Target, a Rap1a immunity protein domain-containing protein from Alphaproteobacteria: MLKRKIAQNARKAAASLALCLASTPFAFPQAQAQTMTAGIIMEKMPQAERFPFVAGVVEGLAYARYARDDKQTKGMKCIYDWFYGKQDRIQDVYQAFNRFKDHMPGAIVAAMVAKECG

Starting design, an 80-residue minibinder: SSFTEEEKEELAREAKEFLSELLGIYAEYRAKKAEIAANVSDADKDKEYEKAKKEYDRKLDQLFADNEDFLDRMVEYLAS

The predicted pose of the binder on its target:
């Protein structure tokens, strides 16, 4: 009973979280005041903070995928393999941020993950 | 259901531990691949790479299995 209830909640949570992550820009206090686009990350965010920022986005995508896949780990594993399995993957992400400067960084990372992991 | 501040702090600690173990598994795998590249004959490299990948896969699958309760609570929290 408890295990089934937790699984159902995880499924609803996964669907909601995945949709929010895929479609939601970063909304610091006001989406209209200062939008953290990928270009702003590369221009204004201190270099030491960029990797942890991207890693946090990847973690969120991984958890959302686990929930979306009803606790199946294949998709979550693919996301971690994509990001951590190649030594210089972060440079691919920075290149994408520099190419798509007006896009939300979470959307860029989500698109790269979707291309690799479905 | 809502999460208390104490529950949020525990989830944050568990996430750090989970990530630390995850990164350790990847670091070990990368180091093993480098060792194979440097020390194993070309004739045996494919077998050793396959062995290393199987061990890495087992460790990662075990990490996920061992952390199922954390993963479930994390996704519940993020959806709340």

The site was a mostly helical stretch of the target, running from Tyr63 to Gly85, and the binder laid two helices against it. Helix 1 brought Phe18, Leu22, Leu23 and Tyr26 to the surface around target Tyr80 and Tyr84. Helix 2 covered target Tyr63, Tyr66, Met76 and Lys77 with hydrophobic side chains, while its aspartates paired with target Lys71 and Lys77.

All structures and effects on binding described here came from a structure prediction model, not from experiments at the bench. Each variant carried one substitution and was compared with the parent sequence, meaning the best design up to that point.

## Variant 1: L60K

L60K, in binder helix 2, gave a far poorer predicted binder and was not kept. Leu60 had rested against target Lys77, and with lysine in its place the model found no reliable way to dock the binder. Leucine suits the hydrocarbon stem of a lysine, so the substitution probably traded useful packing for two positive charges side by side.

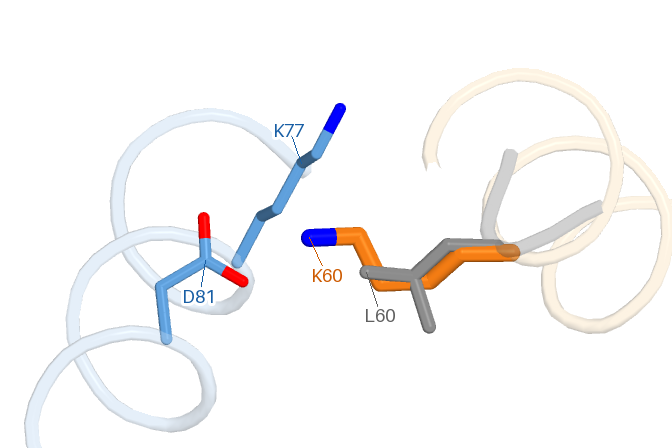
L60K laid onto the parent's pose, with the old side chain in gray, the new one in orange, and target Lys77 and Asp81 in blue. These views use one predicted model apiece and draw its polar contacts as dashes; the text counts only contacts that most of the models share.

## Variant 2: L23A

The calculation strongly disfavored L23A in helix 1, and the parent sequence stood. Binder Leu23 had lain against target Tyr84, whereas the alanine variant had no convincing placement. A methyl group presumably could not reach far enough to cover the tyrosine ring.

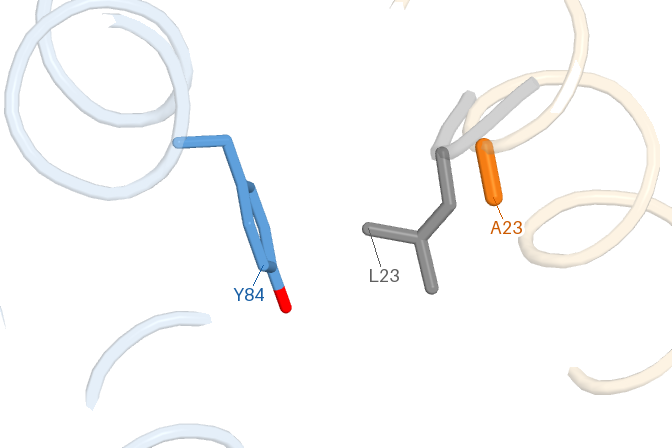
L23A superimposed on the parent's pose, beside target Tyr84.

## Variant 3: L71M

L71M, in helix 2, was computed to be about neutral and was not carried forward. Binder Leu71 had sat among target Tyr63, Tyr66 and Met76. Methionine kept Tyr66 and Met76 but let go of Tyr63 as the binder shifted. A flexible hydrophobic chain of similar size seemed an adequate substitute, with no evident advantage.

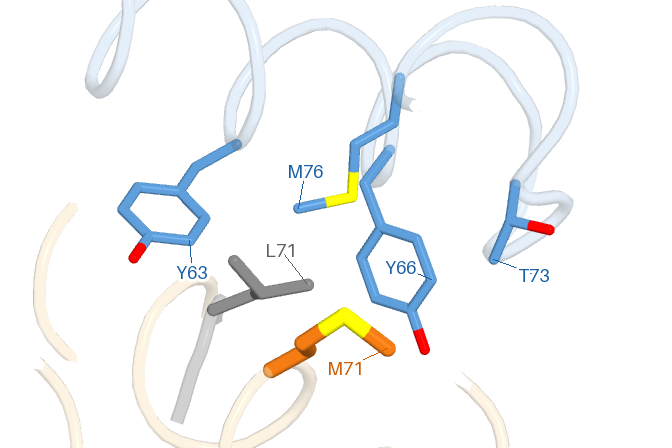
L71M among target Tyr63, Tyr66, Thr73 and Met76.

## Variant 4: R30H

With R30H in helix 1, the design outperformed its parent in silico and became the new parent sequence. Binder Arg30 had offered only a hydrogen bond to the backbone of target Tyr84. Histidine preserved that bond and also packed against target Ile6, Gly85 and Gln87. The binder moved, and its Tyr26 gained a hydrogen bond to the backbone of target Tyr80. A compact polar ring may fit better than a long, flexible arginine where the target helix runs into a loop.

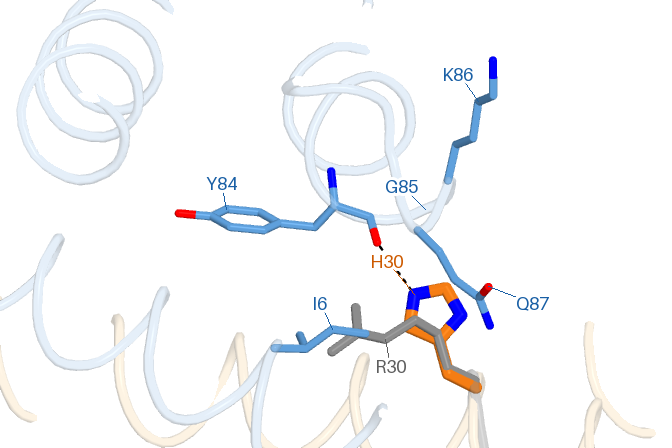
R30H with the old binder laid onto the new pose, near target Ile6, Tyr84, Gly85, Lys86 and Gln87.

## Variant 5: L60V

L60V was computed to be highly unfavorable, so leucine stayed. Where binder Leu60 had packed against target Lys77, valine left the model without a credible complex. Charge repulsion could not account for this one. Taken with L60K, it suggested that the position needed leucine's reach and shape as well as its hydrophobicity. Valine is also a poorer helix former, which may have contributed.

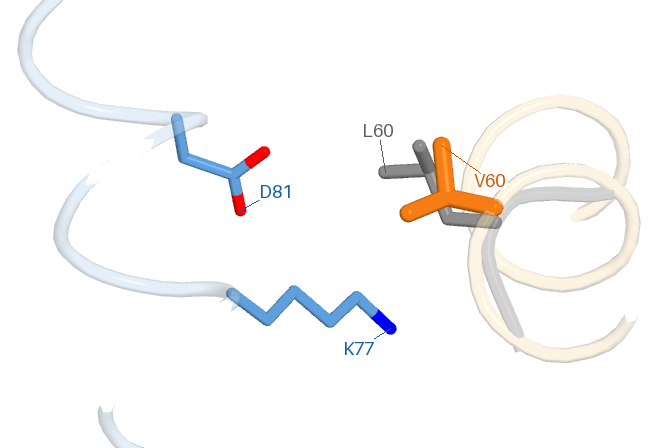
L60V placed on the parent's pose, with target Lys77 and Asp81.

## Variant 6: L11T

The helix 1 substitution L11T made a poorer predicted binder and was dropped. Neither leucine nor threonine touched the target consistently. The binder shifted and its His30 picked up target Lys86, but these contacts did not explain the decline. One possibility is that Leu11 supported the binder's own fold, a job less suited to a small polar residue.

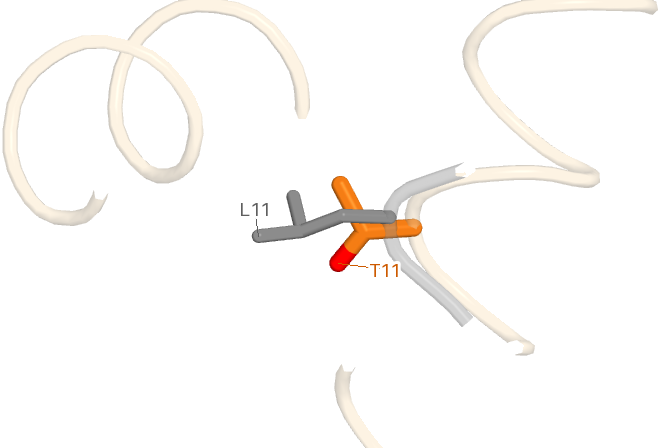
L11T, with no target residue near enough to be drawn.

## Variant 7: K8F

K8F, early in helix 1, underperformed badly in silico and was set aside. Binder position 8 had no stable contact with the target before or after. The pose changed nonetheless, and binder Tyr26 lost its hydrogen bond to the side chain of target Asp81. The cost was presumably indirect, perhaps because a bulky ring in place of a charged residue altered how the helices sat.

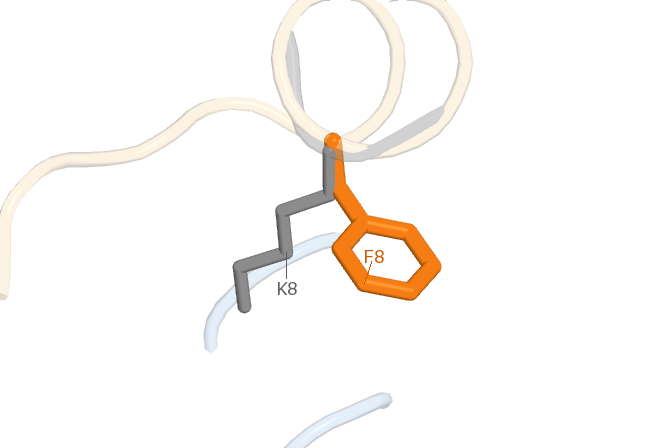
K8F with the old binder laid onto the new pose and no target residue in drawing range.

## Variant 8: Y26W

Y26W, in helix 1, was heavily disfavored by the calculation, and tyrosine was retained. Binder Tyr26 had nestled against target Tyr80, Asp81, Tyr84 and Gly85, hydrogen bonding to the backbones of Tyr80 and Asp81 and to the Asp81 side chain. The tryptophan variant could not be docked with any confidence. Its larger ring lacks the hydroxyl and probably could not reproduce that combination of fit and polar bonding.

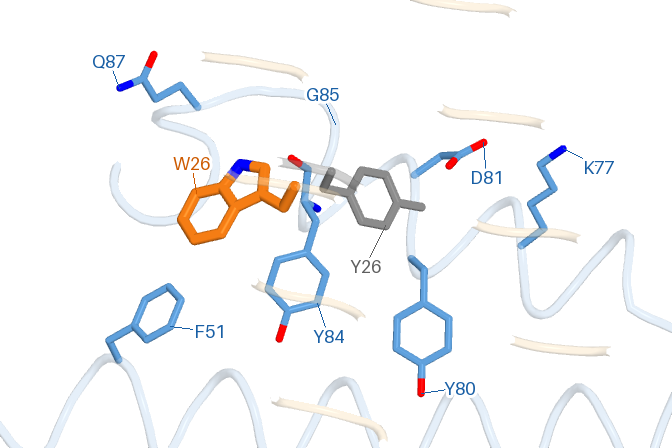
Y26W with target Phe51, Lys77, Tyr80, Asp81, Tyr84, Gly85 and Gln87.

## Variant 9: L71F

The L71F variant was a poorer predicted binder and went no further. Phenylalanine kept the leucine's contacts with target Tyr66 and Met76 but exchanged Tyr63 for Thr73. Elsewhere, binder Tyr26 lost its bond to the target Asp81 side chain. Binder His30 gained target Lys86, and binder Asp57 no longer sat close to the like charge of Asp81, but neither change evidently compensated. Since methionine had given up Tyr63 without penalty, the rigid bulk of the ring was the likelier problem.

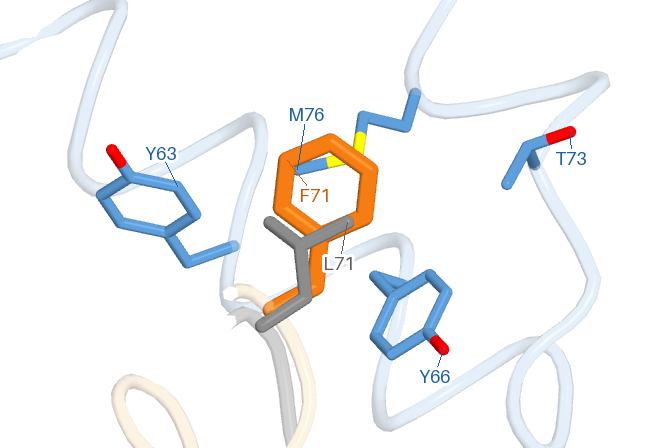
L71F beside target Tyr63, Tyr66, Thr73 and Met76.

## Variant 10: Y26L

Y26L fell far behind the parent sequence in silico and was discarded. The packing and hydrogen bonds of binder Tyr26 around target Asp81 gave way to a model with no dependable binding mode. Leucine has neither a flat ring nor a side-chain hydrogen bond donor, so hydrophobicity alone appeared insufficient here.

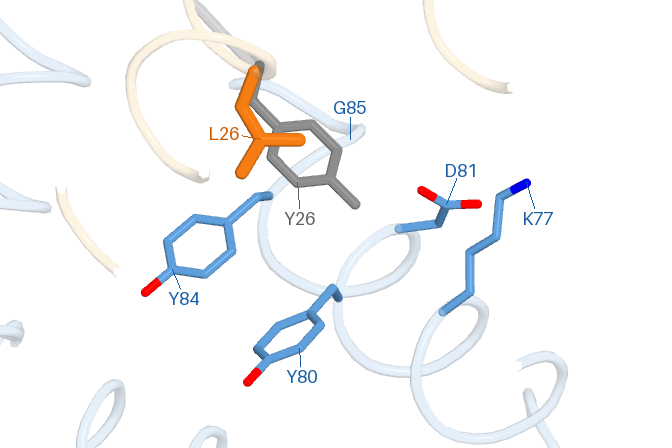
Y26L overlaid on the parent's pose, with target Lys77, Tyr80, Asp81, Tyr84 and Gly85.

## Variant 11: F18Y

The calculation favored F18Y in helix 1, and it joined R30H in the parent sequence. Binder Phe18 had contacted only target Tyr80. Tyrosine kept that packing, added a hydrogen bond to Tyr80 and reached target Tyr63, although binder Tyr26 lost its bond to the Tyr80 backbone. The added hydroxyl probably suited a surface built from tyrosines, which offer polar partners as well as rings.

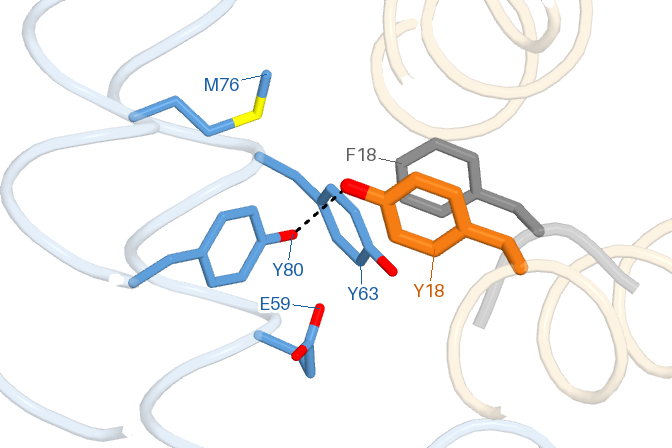
F18Y among target Glu59, Tyr63, Met76 and Tyr80.

## Variant 12: L11S

L11S was computed to be very unfavorable and was not adopted. Serine, like the leucine before it, made no persistent target contact. Further along the helix, however, binder Tyr18 lost its packing against target Tyr80, and binder Leu22 came away from target Tyr84. As with threonine, a small polar residue here may have weakened the structure that held helix 1 in place.

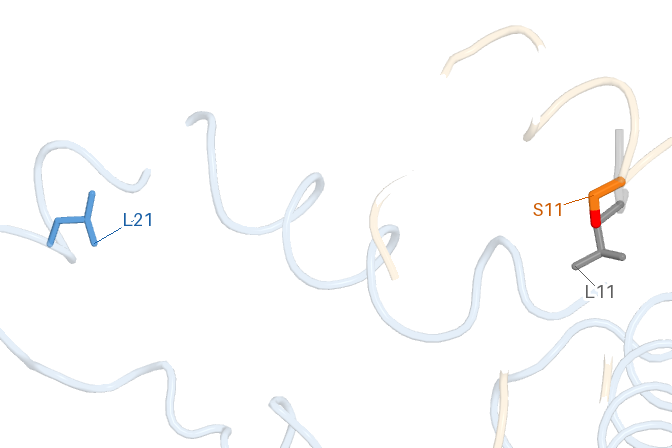
L11S, with target Leu21 drawn.

## Variant 13: Y56K

Y56K, in helix 2, produced a far better predicted binder and was carried forward with F18Y and R30H. Binder Tyr56 had hydrogen bonded to target Asp81, and lysine replaced that bond with a salt bridge. A full positive charge is a natural partner for a carboxylate. It may also have eased repulsion between target Asp81 and the nearby binder Asp57.

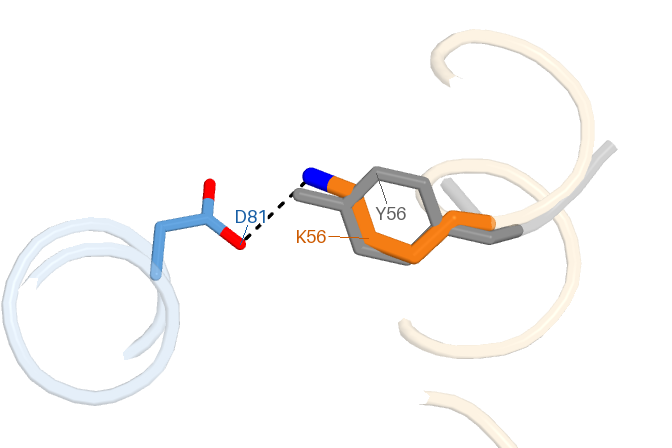
Y56K opposite target Asp81.

## Variant 14: Y26I

Against the updated parent sequence, Y26I was a much poorer predicted binder and was rejected. Isoleucine held on to target Tyr84 but lost the packing with Tyr80, Asp81 and Gly85, along with the hydrogen bonds to Asp81. Binder Tyr18 also stopped packing against target Tyr80. A new bond from binder Lys33 to the backbone of target Gly85 apparently did little to replace the tyrosine's ring and hydroxyl.

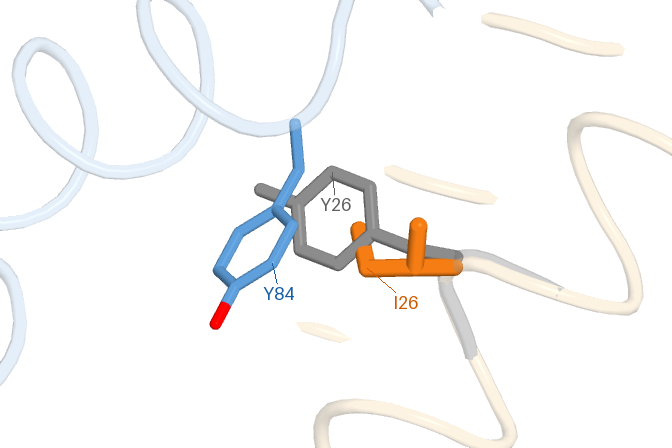
Y26I near target Tyr84, with the old binder laid onto the new pose.

## Variant 15: E68M

E68M, in helix 2, left predicted binding essentially unchanged, and glutamate remained. Both side chains only grazed target Tyr66. At the rim of the interface, methionine probably found too little surface to bury for its hydrophobicity to matter.

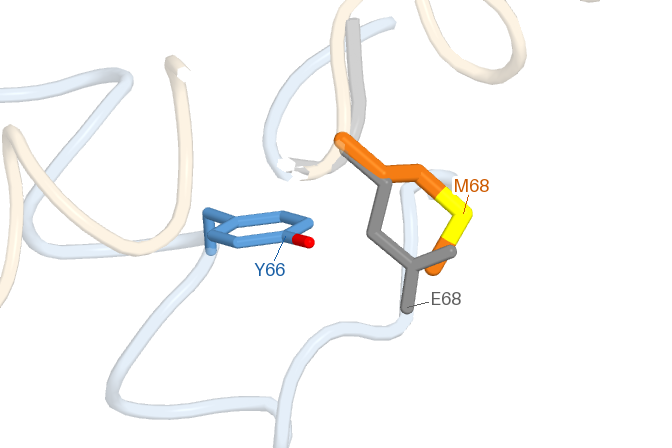
E68M next to target Tyr66.

## Variant 16: Y26A

The calculation sharply disfavored Y26A, leaving the parent sequence as it was. Alanine merely brushed target Tyr84, and the tyrosine's other packing and its hydrogen bonds to target Asp81 were gone. Binder Lys33 again reached the backbone of target Gly85 without rescuing the design. Larger, aliphatic and smaller replacements had all done much worse, pointing to a need for tyrosine's particular shape and chemistry.

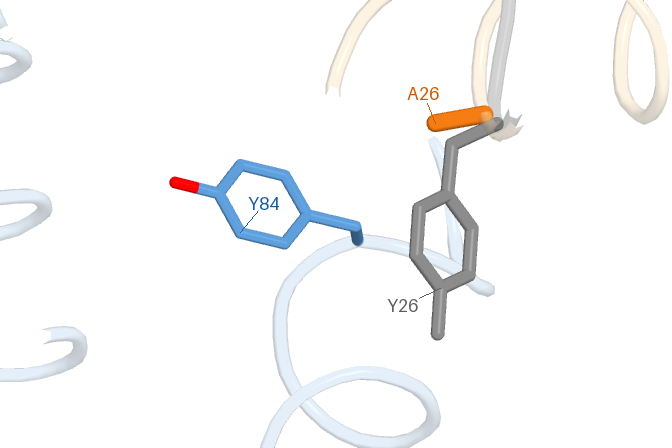
Y26A and target Tyr84, with the old binder superimposed on the new pose.

## Variant 17: E68A

E68A performed on a par with the parent sequence in silico and was not taken up. Alanine, like glutamate, made only glancing contact with target Tyr66. Together with E68M, this suggested that neither charge nor length mattered much at binder position 68.

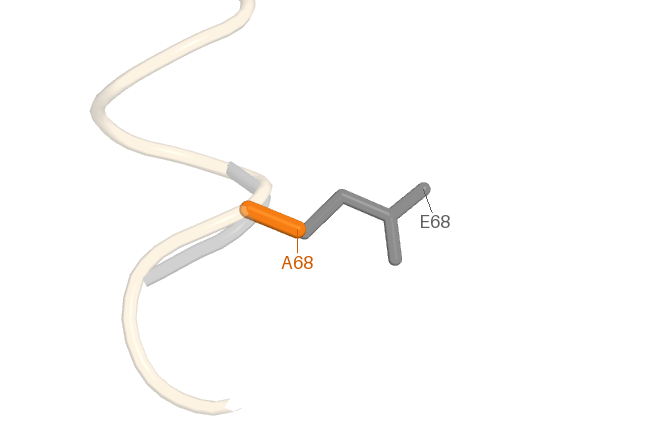
E68A with the old binder laid onto the new pose and no target residue close enough to show.

## The resulting design

The best design overall combined F18Y, R30H and Y56K: SSFTEEEKEELAREAKEYLSELLGIYAEYHAKKAEIAANVSDADKDKEYEKAKKEKDRKLDQLFADNEDFLDRMVEYLAS

It was a far better predicted binder than the starting design, and its interface was modelled with confidence.

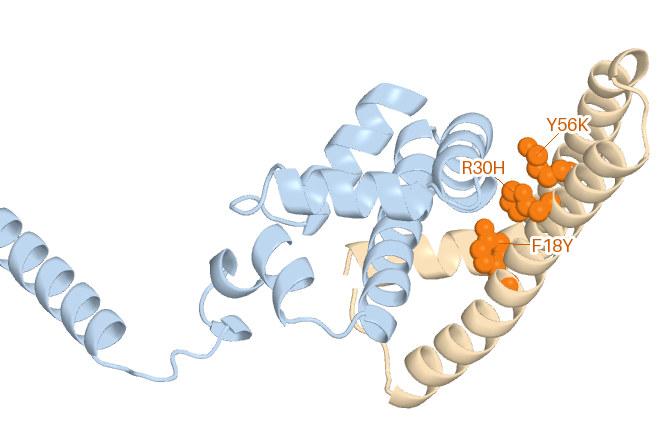
The whole final complex, with the target in pale blue, the binder in pale orange, and binder Tyr18, His30 and Lys56 as orange spheres.

## What the predictions favored

Around target Tyr80, Asp81 and Tyr84, the predictions favored rings that could both pack and hydrogen bond. On binder helix 1, that meant tyrosine at 26, tyrosine at 18 spanning target Tyr63 and Tyr80, and histidine at 30 against target Gly85, Lys86 and Gln87. Binder Leu22 and Leu23 supplied hydrophobic cover for target Tyr84, and position 23 needed more than alanine.

On helix 2, they favored lysine at 56 to pair with target Asp81 and leucine at 60 to lie along target Lys77. Binder position 71 accepted leucine or methionine against target Tyr66 and Met76. Binder Phe64, Met74, Val75 and Leu78 completed the hydrophobic face, while Asp61 and Asp72 formed salt bridges with target Lys77 and Lys71 respectively, though none of these was varied. Binder position 68 tolerated both replacements tried.

The calculations argued against replacing binder Tyr26, shortening Leu23, putting lysine or valine at 60, or putting phenylalanine at 71. They also disfavored small polar residues at 11 and phenylalanine at 8, although neither position steadily touched the target. Overall, they favored closely fitting leucines, polar aromatic rings and a positive charge facing target Asp81, on helices whose supporting residues were left intact.